# Minibinder changes against PyrR

The target was the bifunctional protein PyrR from unclassified Candidatus Melainabacteria, possibly a single domain of it.

Target sequence: MNVLLDSNELTKTLRRLAHEVIENYVDLNNLVIVGIVTRGEFLAKRLHDIILQIEKVDIPFGYLDVTLYRDDLDHRKSLKQSKPSTVPNIDNKNVLIVDDVLYEGRTVRAALDAIKDFGRPTSVKLLVLVDRGHRRLPISADFTGKNISTTPKQSIRVCLSEVDNKDSIEIQ

Starting binder sequence: SELEEIRENLSWVADYVLDWGEPSTFGFKSEEEYRLFEEYIEARLAGDEEGAEAIFEELLALMLRNQ

Predicted structure:
């Protein structure tokens, strides 16, 4: 296991992403942040808190469990995360989906399918902490923390203190 | 197969756009792929089945080459 970003670097990355979000949206009052369970949920909360600190805007946020929308989740660890999904009203809102790692795009596909059950947004954008490449779908992030090229044998692990007792981004 | 996976994924993307509009999260590997995708969507909306099918197969071949 090799540490690519430590706690300080992760904090700086999240603050940069928050500023990019603030600059991208014309009206933050129409933004809703939705984190993909598990680590996307905690990243979304952190982004919410940073934006509240900077802009004094309390952006509605929620979280989305996409397990039932994925047909390729046979890995035991991923299947052990259970919902609930809690998504604010997204009708005519700008939705920002937040996830920890973008890989093949299957999680994002599942999230886009799941969002349909909650309303009809004006726009949907994607923020990921890490883009590791290896896309199987034509999906990209609108906001990327780090682009980290990996081989198929390598993996990226995002550790968040909320669930992992530390903040880091690690490779294999 | 890789071709069948790319075809299924492209079909899902196209159906999403036709039903819900294009989210900015859809990103192709090249401008040529994106232009062909836009042409495909326009042909579908115009009811040009033969044109759409030809464009779809051209886009699919390009996406396979760009793997």
């Amino acid at each position: 296991m090799n540490v690519l970003l430590d706690s300080n670097e992760l904090t700086k990355t999240l603050r940069r992403l928050a500023h990019e979000v603030i600059e991208n949206y014309v009206d933050l009052n129409n933004l809703v942040i939705v984190g993909i369970v598990t680590r996307g949920e905690f990243l979304a909360k952190r982004l919410h808190d940073i934006i509240l600190q900077i802009e004094k805007v309390d952006i509605p946020f929620g979280y989305l469990d996409v397990t039932l929308y994925r047909d390729d989740l046979d890995h035991r660890k991923s299947l052990k995360q259970s919902k609930p999904s809690t998504v604010p009203n997204i009708d005519n809102k700008n939705v920002l989906i937040v996830d920890d790692v973008l890989y093949e795009g299957r999680t994002v596909r599942a999230a886009l399918d799941a969002i349909k059950d909650f309303g009809r947004p004006t726009s949907v954008k994607l923020l990921v902490l890490v883009d590791r490449g290896h896309r199987r779908l034509p999906i990209s992030a609108d906001f990327t923390g780090k682009n980290i090229s990996t081989t198929p044998k390598q993996s990226i692990r995002v550790c968040l203190s909320e669930v992992d007792n530390k903040d880091s981004i690690e490779i294999q | 197969s890789e071709l069948e996976e790319i075809r299924e994924n492209l079909s899902w993307v196209a159906d999403y756009v036709l039903d819900w509009g294009e989210p900015s999260t859809f990103g192709f590997k090249s401008e040529e792929e994106y232009r062909l995708f836009e042409e495909y969507i326009e042909a579908r909306l115009a009811g040009d089945e033969e044109g759409a099918e030809a464009i779809f197969e051209e886009l699919l071949a390009l996406m396979l080459r760009n793997q």

All structures here were predicted, and every binding outcome was computed from them rather than measured.

## W20M

The short version for W20M: likely better binding. In the binder's first helix, methionine lay against target K116 and R120, as tryptophan had. Binder D19 gained salt bridges to both, and binder S24 gained a backbone hydrogen bond with target V124. The slimmer, flexible side chain may have let its neighbors settle closer. This mutant became the working design.

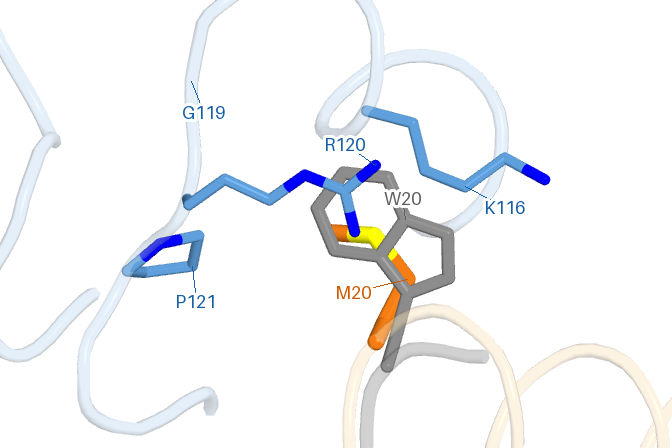
W20M near target K116 and R120, with the old side chain in gray, the new one in orange and target residues in blue. Here and below, any dashes link polar atoms that lie close in one sampled model; the text follows the consensus of the predictions, so the two can differ.

## N9S/D19A

The predicted interaction of N9S/D19A lost much strength against the working design. In the first helix, N9 had hydrogen-bonded to target R109 and the R136 backbone, whereas the shorter serine kept only the contact with L137. Alanine at 19 gave up the salt bridges to target K116 and R120 and had no steady partner. Either loss could have mattered, and neither change was kept.

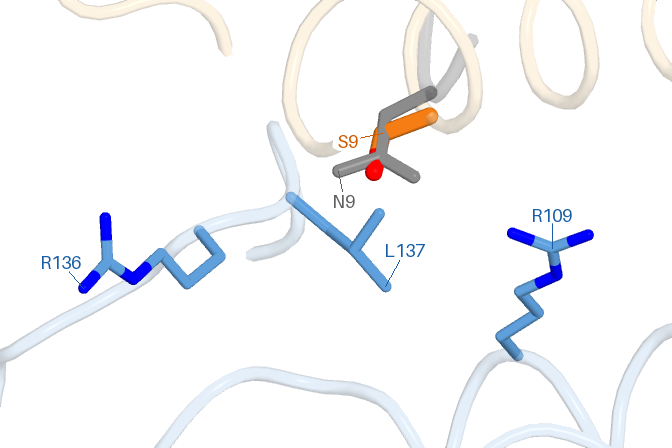
N9S beside target R109, R136 and L137.

## T25A

T25A, placed in the working design, shifted predicted binding unfavorably. This position in the binder's loop kept its backbone hydrogen bond with target S140, but alanine no longer reached K125 and L126 on the target strand. Threonine's extra bulk probably helped seat the loop, so it stayed.

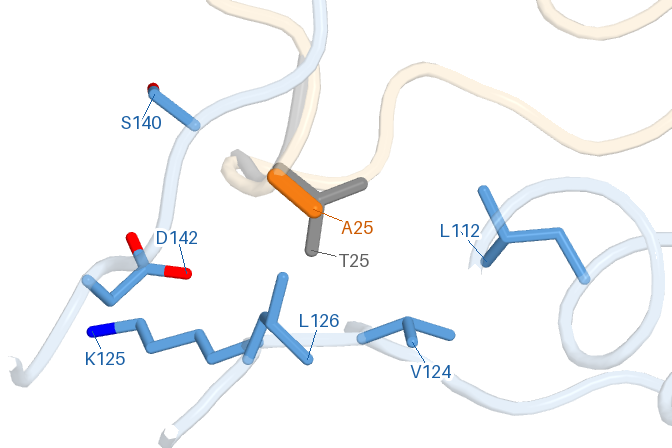
T25A with target K125, L126 and S140 among the surrounding residues.

## M20R

Adding M20R was expected to make binding much weaker. Arginine still rested against target K116 and added hydrogen bonds to the backbone of K116 and G119. However, it replaced methionine's packing against R120 with a nearby positive charge. Repulsion in this basic patch plausibly outweighed the new bonds, and M20 was retained.

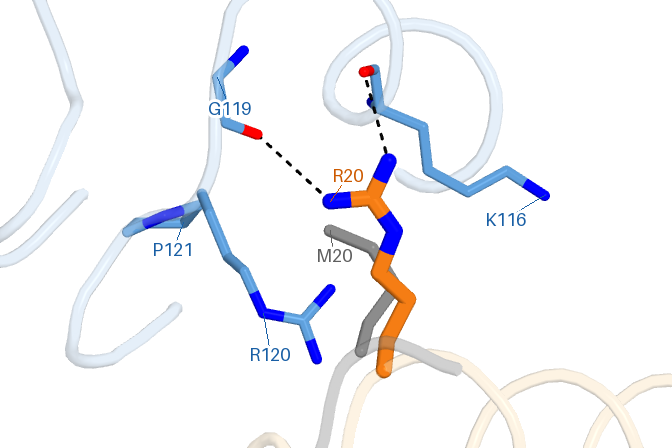
M20R near target K116, G119 and R120.

## N9S/M20L

With N9S/M20L, binding would probably have been severely compromised. Serine again lacked the hydrogen bonds to target R109 and R136. Leucine preserved methionine's contacts with K116 and R120, although binder D19 lost its salt bridge to K116. Two poor mutants now shared N9S, which cast suspicion on it without clearing leucine. The pair was dropped.

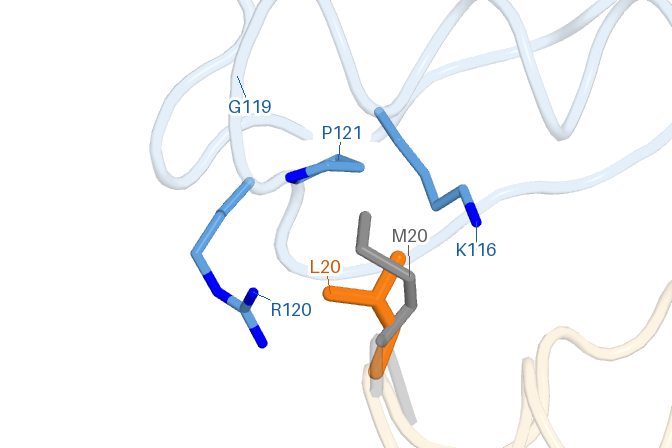
M20L alongside target K116 and R120.

## I6Y

The short version for I6Y: likely no change in binding. Isoleucine, early in the first helix, had made no lasting target contact, while tyrosine reached R136 in a target loop. Meanwhile, binder T25 gained a hydrogen bond to the S140 backbone but lost its packing against K125 and L126. Gains and losses may have cancelled, and the working design stayed as it was.

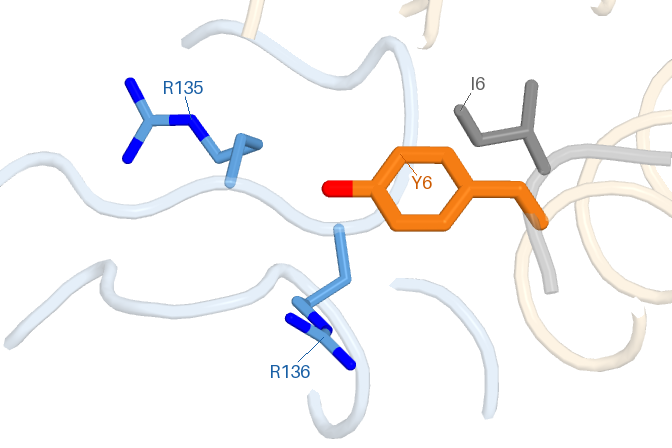
I6Y next to target R135 and R136.

## I6Y/S24E

The modelled interaction of I6Y/S24E gained strength over the working design. Tyrosine again met target R136. In the binder's loop, glutamate gave up serine's hydrogen bond to target D142, kept the bonds to the V124 backbone and lay along S123 and K125. Its length and negative charge plausibly suited that lysine-bearing strand. Binder T25 also gained hydrogen bonds to the backbone of V124 and S140, though it lost touch with L126.

Since I6Y alone had made little difference, the gain appeared to need S24E, either by itself or together with tyrosine. Both changes entered the working design.

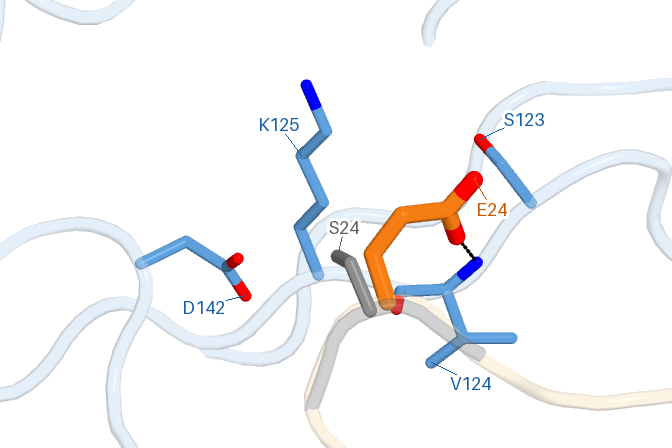
S24E with target S123, V124, K125 and D142.

## V13I

Introducing V13I shifted predicted binding very unfavorably. Both side chains touched target P138 from the first helix, and the contacts offered no explanation. One possibility was that the extra carbon crowded a tight spot against the rigid proline ring. The change was discarded.

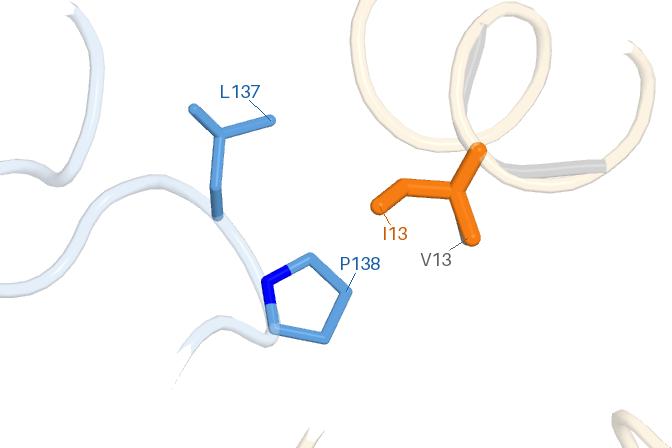
V13I facing target L137 and P138.

## Y16H

Adding Y16H was predicted to weaken binding sharply. From the first helix, tyrosine had spanned L112 and K116 on a target helix, but histidine reached only L112. The smaller, more polar ring was probably a poor cover for the leucine and the lysine's hydrocarbon stem. Y16 stayed.

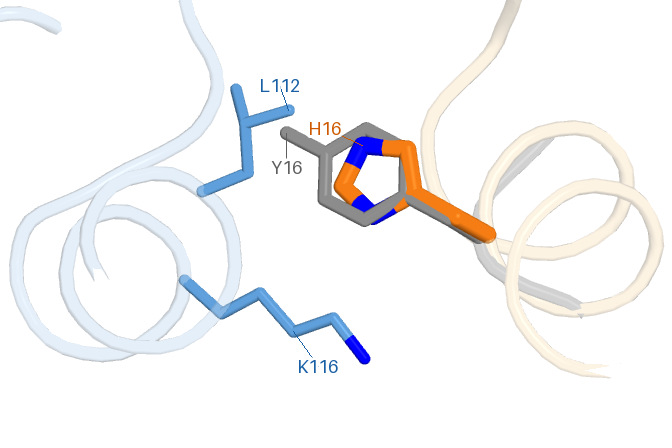
Y16H beside target L112 and K116.

## V13A

With V13A, binding would probably have improved. Alanine still touched target P138. In the binder's loop, G27 gained a backbone hydrogen bond with target I139, while F26 lost contact with L112. Predicted binding at position 13 thus ran opposite to size, with alanine ahead of valine and isoleucine last, suggesting that space was limited. V13A joined the working design.

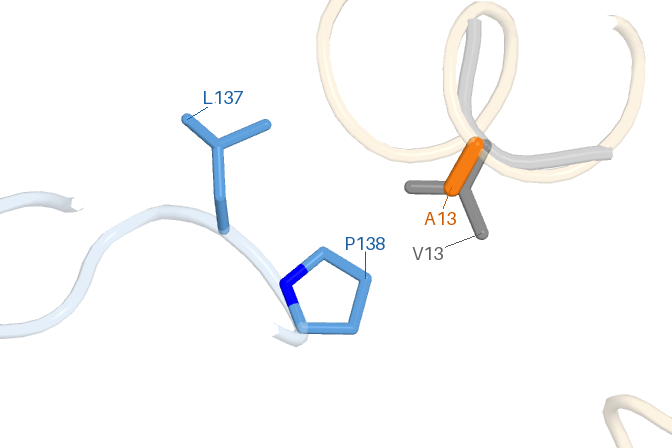
V13A facing target L137 and P138.

## D19A/P23I

The short version for D19A/P23I: likely much worse binding. Alanine kept a backbone hydrogen bond to target R120 but could not form aspartate's salt bridges with K116 and R120. In the loop, position 23 switched from target L112 to V124, and binder T25 lost its contact with K125. Losing the charge could have hurt, as could losing proline's hold on the loop's shape. The two effects could not be separated, and the mutant was set aside.

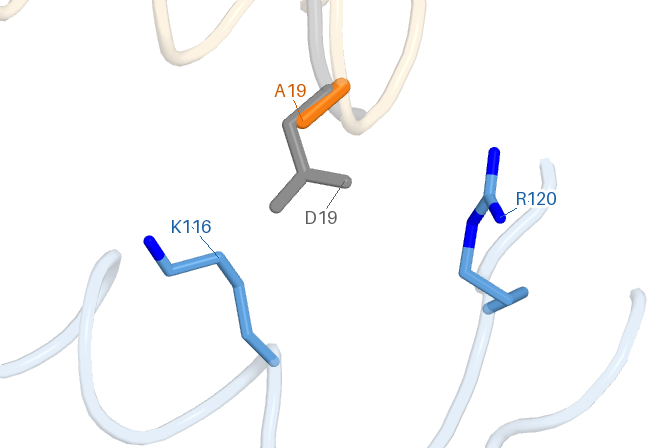
D19A near target K116 and R120.

## E5S

The computed interaction of E5S lost strength against the working design. Near the start of the first helix, E5 had formed salt bridges with target R106 and R136, despite sitting close to the acidic E104. Serine only grazed R136. It was probably too short to offer anything in place of those contacts, so E5 remained.

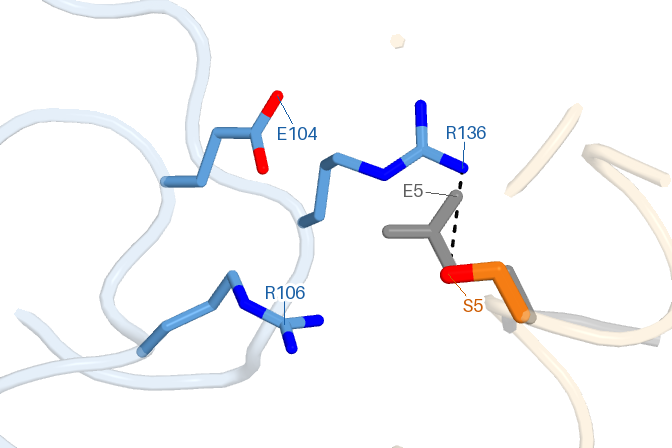
E5S among target E104, R106 and R136.

## Y16L

Y16L, placed in the working design, moved predicted binding in an unfavorable direction. Leucine touched both target L112 and K116, as tyrosine had, and binder M20 picked up a contact with P121. The contacts alone did not explain the decline, though a broad aromatic ring may have covered this surface more fully. Leucine fared less badly than histidine but was not adopted.

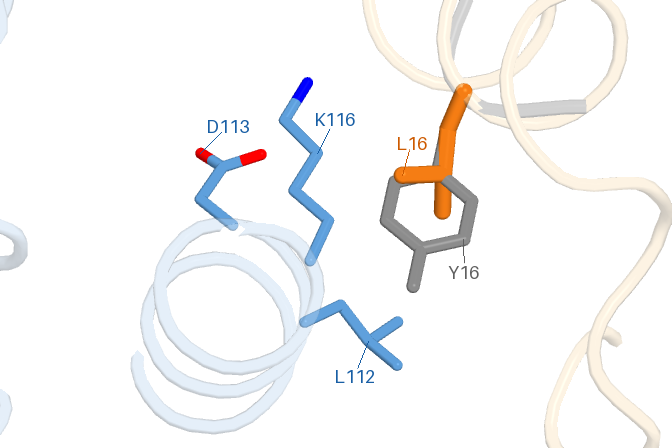
Y16L against target L112, D113 and K116.

## F28W

Adding F28W was expected to leave binding about the same. In the binder's loop, tryptophan rested on target P138 as phenylalanine had, consistent with the way aromatic rings stack against proline. The larger ring found no new partner, and binder G27 lost its backbone bond with target I139. The working design kept F28.

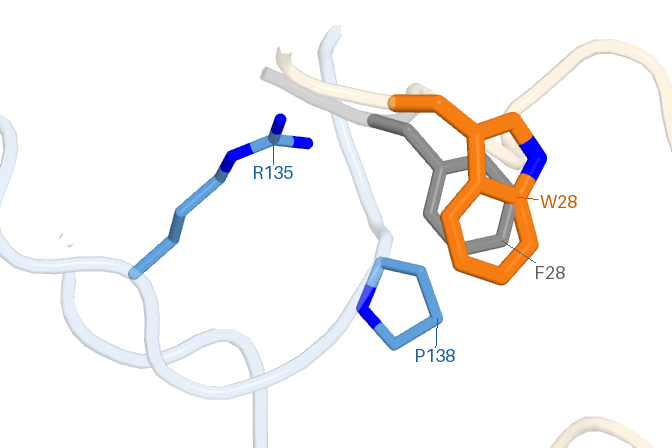
F28W near target R135 and P138.

## Y16E

With Y16E, binding would probably have been badly compromised. The binder could not be placed reliably on the target, so no new contacts could be read. Glutamate might have seemed a partner for target K116, but it removed the ring that covered L112 and put a negative charge in the neighborhood of D113. Either could have been costly, and tyrosine stayed.

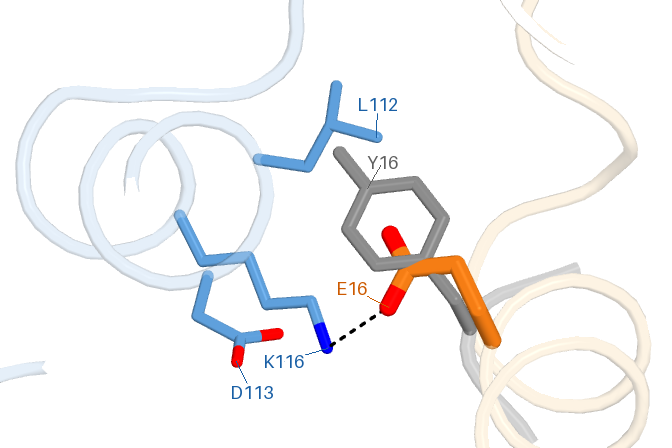
Y16E with target L112, D113 and K116.

## Y6F

The short version for Y6F: likely little or no change in binding. Phenylalanine lay against target R136 just as tyrosine had, and binder E2 gained a salt bridge to that arginine. The tyrosine hydroxyl therefore seemed dispensable. With no clear gain, Y6 was kept.

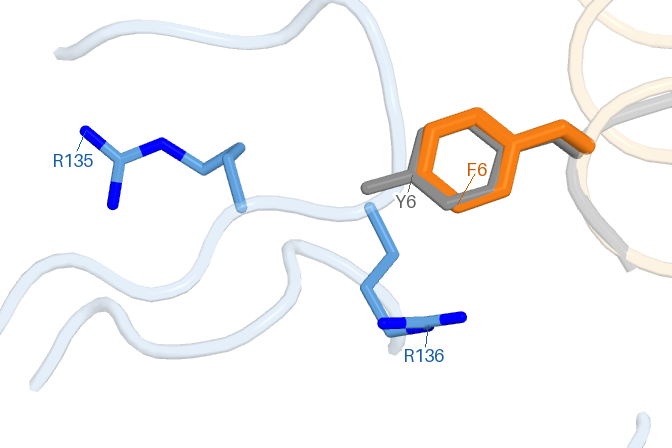
Y6F next to target R135 and R136.

## E5I

The predicted interaction of E5I roughly kept the strength of the working design. Isoleucine lost the salt bridges to target R106 and R136, but it packed against R136 and removed the like-charge encounter with E104. Binder E2 also formed a salt bridge with R136. Nonpolar contact with the arginine apparently could stand in for charge pairing, but the change was not carried forward.

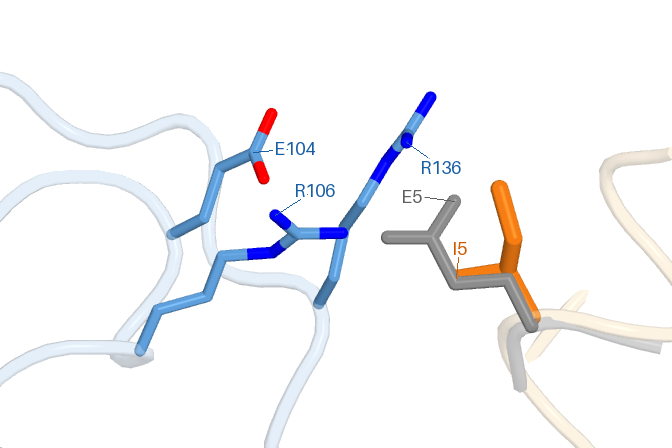
E5I among target E104, R106 and R136.

## E5H

Putting E5H into the working design shifted predicted binding unfavorably. Histidine lost both of glutamate's salt bridges and, like serine, merely brushed target R136. The bridge from binder E2 to R136 appeared here too, so it was unlikely to explain by itself why isoleucine had been tolerated. Position 5 seemed to need a substantial contact of its own, whether ionic or nonpolar. E5 was retained.

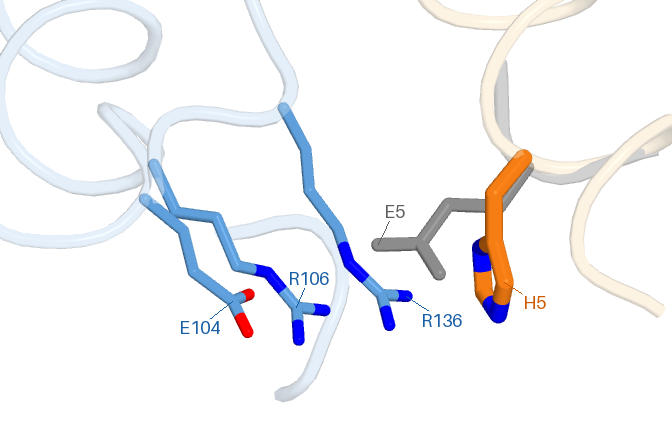
E5H among target E104, R106 and R136.

## The final design

The best design overall carried I6Y/V13A/W20M/S24E. It was predicted to bind far better than the starting binder, and its interface was modelled with confidence.

Final binder sequence: SELEEYRENLSWAADYVLDMGEPETFGFKSEEEYRLFEEYIEARLAGDEEGAEAIFEELLALMLRNQ

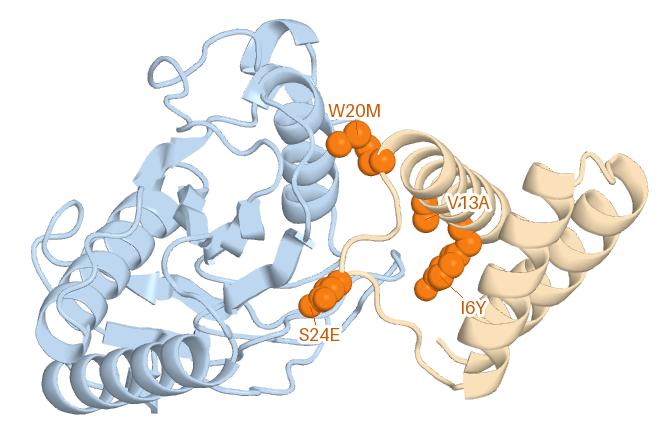
The final complex, with the target in pale blue, the binder in pale orange and the side chains that differ from the start as orange spheres.

## What the predictions favored for this target

The modelled interface rested on the binder's first helix and the loop after it. At the helix's center, binder W12 touched target R109, L112, D113, L137 and I139 and hydrogen-bonded to D113, though it was never varied. Beside it, the predictions favored a large aromatic at 16 to span target L112 and K116, with tyrosine beating leucine, histidine and glutamate. Position 13 did best with a small side chain against target P138.

Around this center, acidic binder residues met the target's basic ones: E5 with R106 and R136, E8 with R109, and D19 with K116 and R120. Position 5 also accepted isoleucine, and position 6 took either tyrosine or phenylalanine. Methionine was the favored choice at 20. N9 and D19 looked worth keeping, although they were only replaced in double mutants.

The binder's loop held on through backbone hydrogen bonds to target V124, P138, I139 and S140. There the predictions favored glutamate at 24, tested alongside Y6, and threonine over alanine at 25. Either phenylalanine or tryptophan served at 28 against target P138.

The predictions argued against extra bulk at 13, a smaller or charged residue at 16, a positive charge at 20 next to target R120, and serine or histidine at 5. They also disfavored every combination that removed the polar contacts of N9 or D19.